Edits to a minibinder against Yersinia pestis YPDSF_0962

The starting design was a helical, 66-residue minibinder that rested its first three helices and adjoining loops against the UPF0225 protein YPDSF_0962 of Yersinia pestis. All structures and binding outcomes described here were computed predictions, not measurements.

Target sequence: MSELCPCGSILNYHECCGPYILGTQVAAKPAILMRSRYCAYVEKNVDYLIATWHPDCHAQEWRESIIQGFTKTVWHGLTVIAETPGRHPDEAFVEFIARFTDADNAQITAMHERSRFLRIKEHWYYIDGIRPSLGRNDTCLCGSGKKHKKCCGR

Starting binder sequence: QENLIPYQLYKKMKKTNDSKEALKLFYLIEDKLGFASSKYIYPKILEEAMKKFKSKEFEKLYKKYN

Binder F35, in the loop after helix 2, sat among target M34, Y38, Y41, W75, F96, A98 and M111. Binder Y10, I41, K44 and I45 gathered around target W62, while binder I5, P6 and Y7 covered target D56, C57, H58, E61, I127 and D128. Each candidate was made from the best binder so far, called the parent.

The edit K to E at position 44, in helix 3, was predicted to be slightly harmful. Glutamate still lay against target W62 and added a hydrogen bond to target S65, but binder F35 and A36 lost contact with target W75, which may have outweighed that bond.

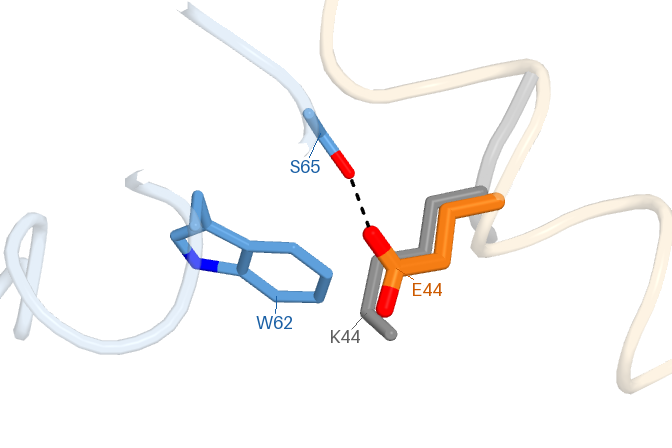
K to E at position 44 beside target W62 and S65, with the old side chain gray, the new one orange and target residues blue. Here and below, any dashes link polar atoms that lie close in one sampled model; the description keeps to bonds found in a majority of the models.

Combining K to M at position 32 with Y to N at position 40 was predicted to be very harmful. In the parent, binder K32 in helix 2 made a backbone hydrogen bond with target G129, and binder Y40 in helix 3 rested on target Y41, I66, G69 and F70. The candidate could not be placed reliably on the target. Losing the aromatic ring was a plausible cause, although neither edit was tested alone.

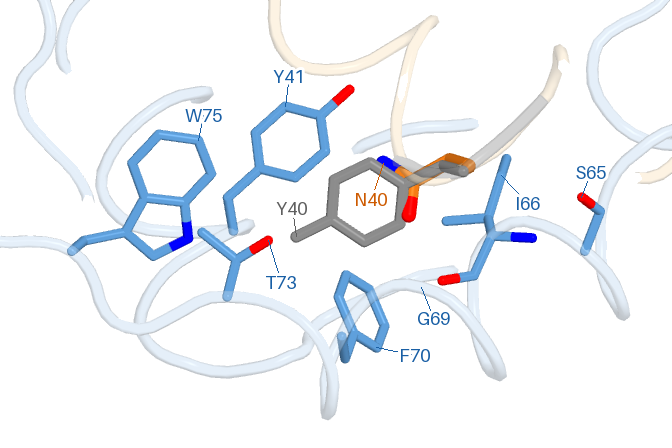
Y to N at position 40, with target Y41, I66, G69 and F70.

Changing N to H at position 3 was predicted to be harmless but brought no gain, so the parent stayed. Neither side chain at this loop position held a lasting contact with the target.

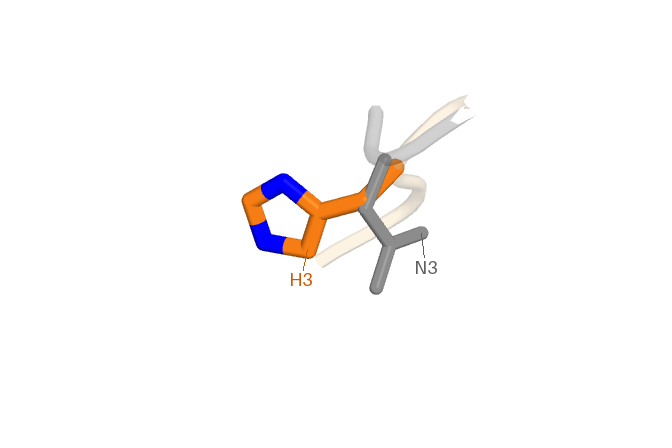
N to H at position 3, with no target residue near enough to draw.

The prediction for G to P at position 34 was neutral. In this loop, a backbone hydrogen bond to target Y126 gave way to packing against the same residue. Proline has no backbone NH to donate, and its ring may have compensated.

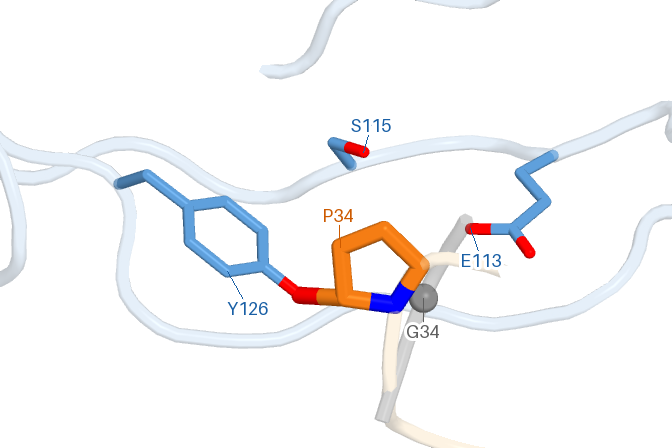
G to P at position 34, with target E113, S115 and Y126.

Two helix 3 edits, K to S at position 39 and I to W at position 41, were together predicted to be harmful. Serine traded lysine's contacts with target T73 and F100 for target K72, and tryptophan kept target W62 but lost target W53. Binder F35 and Y40 also lost target W75 and Y41, respectively, suggesting a poorer fit against the aromatic surface.

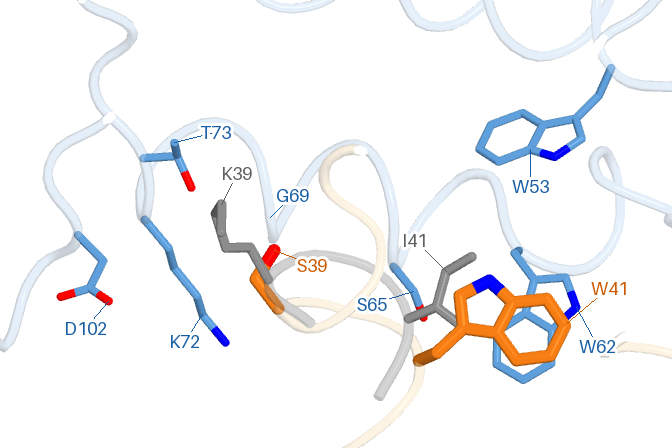
K to S at position 39 and I to W at position 41, with target W53, W62, K72 and T73.

A candidate carrying Q to S at position 1, K to R at position 11 and K to R at position 32 was predicted to be neutral. Positions 1 and 11 had no stable target contact before or after. Binder R32 kept the backbone bond to target G129 and formed a salt bridge with target D128, perhaps offset by the nearby positive charge of target R116.

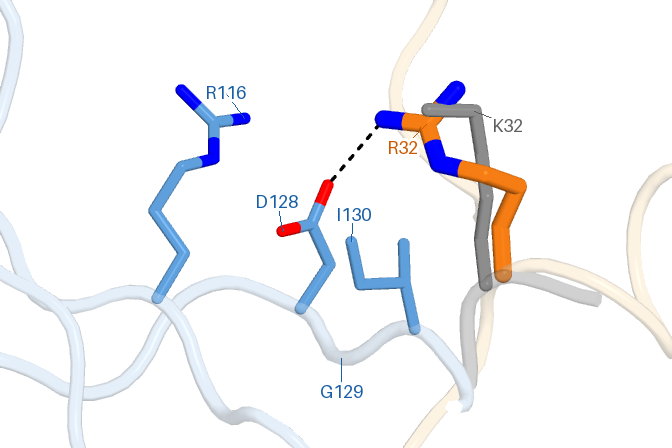
K to R at position 32, with target R116, D128 and G129.

On its own, K to R at position 32 was predicted to be helpful, and this candidate became the parent. Here arginine only grazed target D128, G129 and I130, whereas lysine had made the backbone bond. The contacts did not explain the gain.

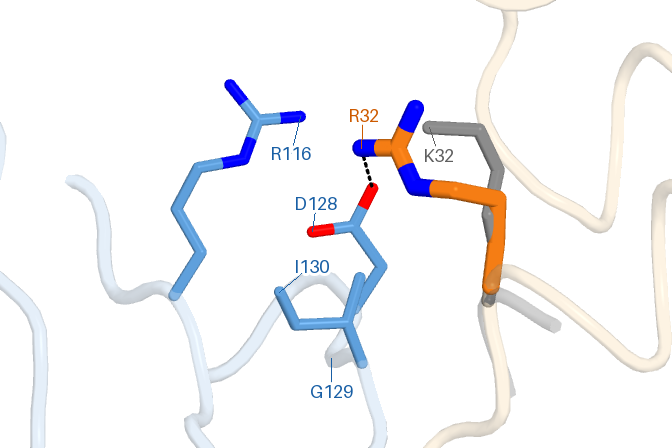
K to R at position 32, with target D128, G129 and I130.

Pairing K to R at position 11 with D to E at position 31 was predicted to be harmless, without benefit, and was not kept. Position 11, in helix 1, remained uninvolved, and either acid at position 31, in helix 2, merely brushed the target around G129 and I130.

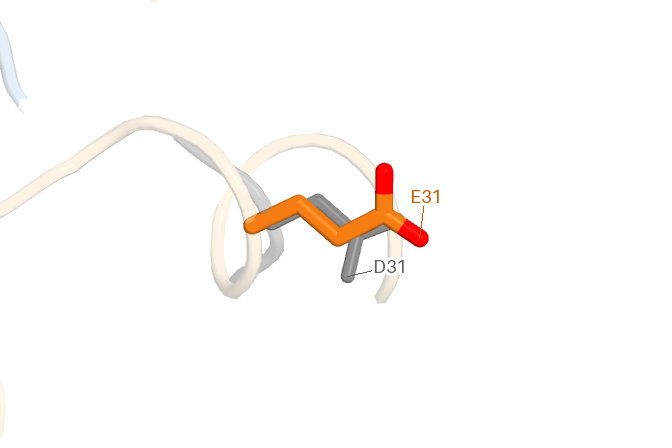
D to E at position 31, with no target residue near enough to draw.

The edit I to T at position 5 was predicted to be harmful. Isoleucine in this opening loop had lain against target D56 and I127, whereas threonine scarcely reached the former, and binder P6 lost target D128. The smaller, more polar side chain probably supported this end of the interface less well.

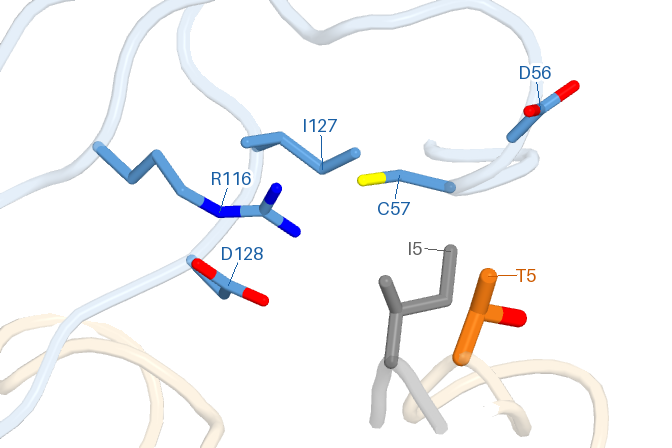
I to T at position 5, with target D56, I127 and D128.

Together, D to E at position 31, P to L at position 43 and Y to D at position 65 were predicted to be helpful, and all were carried forward. Binder D65, in helix 4, formed a salt bridge with target R154, where tyrosine had made no lasting contact. Binder E31 stayed peripheral. Position 43 remained off the interface, although removing proline may have steadied helix 3. No single edit could be credited.

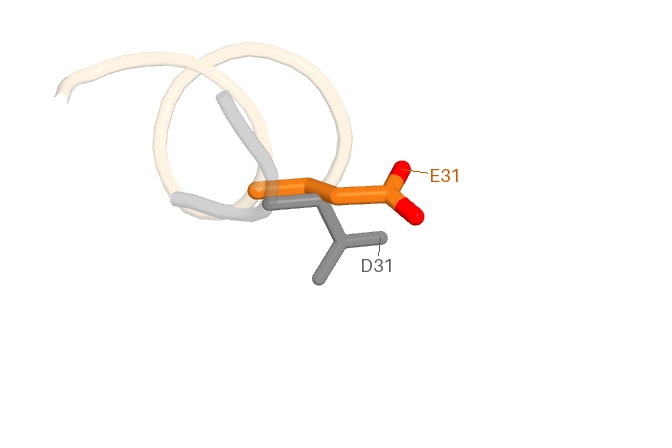
D to E at position 31, shown without target residues because none lay close enough.

The combination of A to G at position 36 and Y to L at position 42 was also predicted to be helpful and became the parent. Loop position 36 touched the target only lightly in either form, and position 42, in helix 3, made no stable contact. Elsewhere, binder S37 gained a hydrogen bond to the backbone of target I66, and binder R32 paired with target D128 while nearing target R116. The benefit may therefore have been indirect.

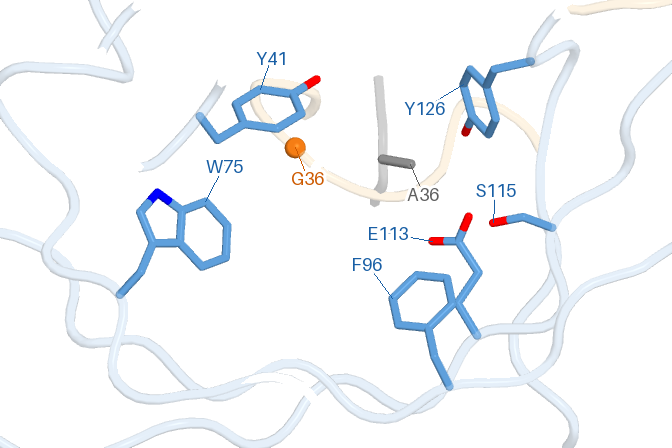
A to G at position 36, with target Y41, W75, F96 and E113.

Two reversions, E to D at position 31 and G to A at position 36, were predicted to be neutral and were not adopted. Position 31 remained marginal. Alanine packed against target Y41 and W75, which glycine had only skimmed, but binder R32 lost its salt bridge and binder F35 lost target M34. The result hinted that neither binder E31 nor G36 was essential to the earlier gains.

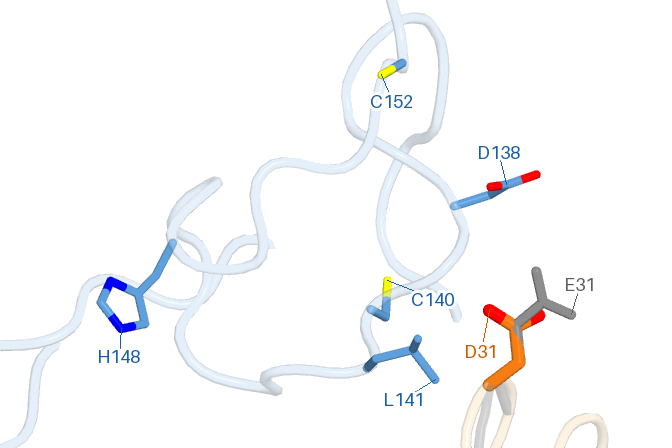
E to D at position 31, with target D138, C140 and H148.

For N to Q at position 3, the predicted effect was neutral, leaving the parent in place. Like asparagine and histidine, glutamine found no steady partner on the target.

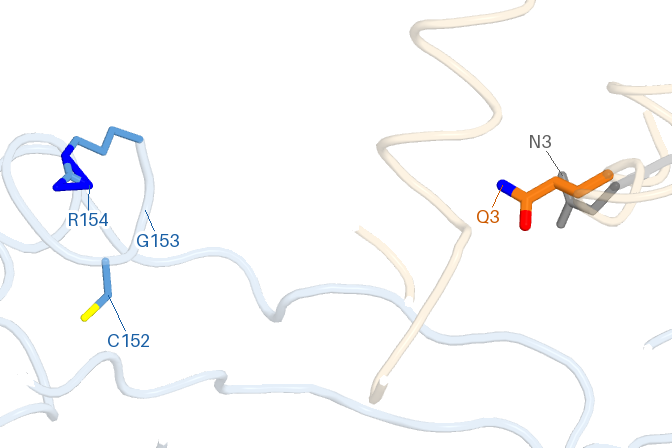
N to Q at position 3, with target C152, G153 and R154.

A candidate with E to D at position 31, R to K at position 32 and Y to F at position 40 was predicted to be harmful. Phenylalanine preserved the packing against target S65, Q68, G69 and K72 but lacked the hydroxyl to bond with target D102, and binder K39 lost its salt bridge to that residue too. Binder K32 kept the backbone bond but not the pairing with target D128, and position 31 stayed peripheral. The lost polar contacts may explain the decline, though the edits were not separated.

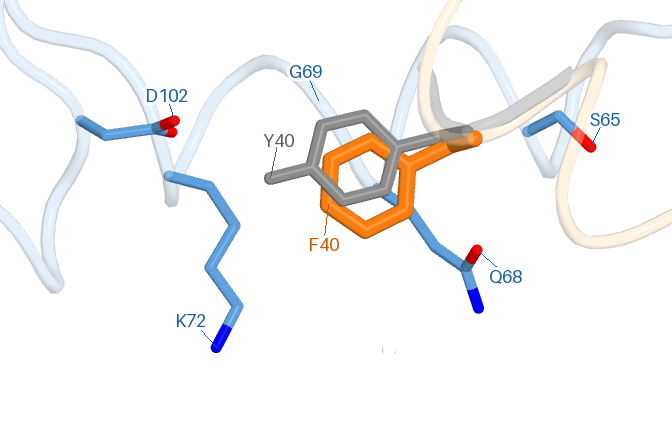
Y to F at position 40, with target S65, Q68, G69, K72 and D102.

The best design overall carried E31, R32, G36, L42, L43 and D65. It was predicted to be far better than the start, with moderate confidence in its modelled interface.

Final binder sequence: QENLIPYQLYKKMKKTNDSKEALKLFYLIEERLGFGSSKYILLKILEEAMKKFKSKEFEKLYKKDN

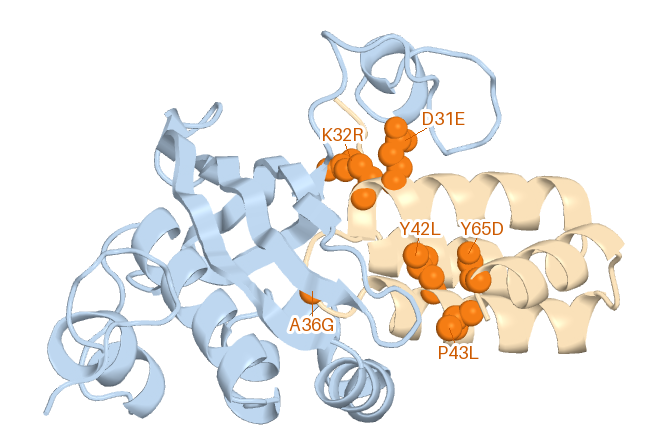
The whole final complex, with the target pale blue, the binder pale orange and side chains that differ from the start as orange spheres.

The predictions favored a hydrophobic core with polar contacts around it. Binder F35 filled the target's aromatic and methionine-lined pocket, and binder Y10, I41 and I45 covered target W62, although of these only position 41 was varied. Binder position 5 favored isoleucine over threonine, next to the contacts made by P6 and Y7. Position 40 appeared to suit tyrosine, with a ring for packing and a hydroxyl for target D102. The favored design also matched charges, placing binder R32 by target D128, binder K39 by target D102 and D104, and an acid at position 65, which reached target R154 when introduced.

The predictions argued against threonine at binder position 5 and, mildly, glutamate at position 44. With less certainty, because those edits came in combinations, they also disfavored replacing binder Y40, or shortening K39 while enlarging I41.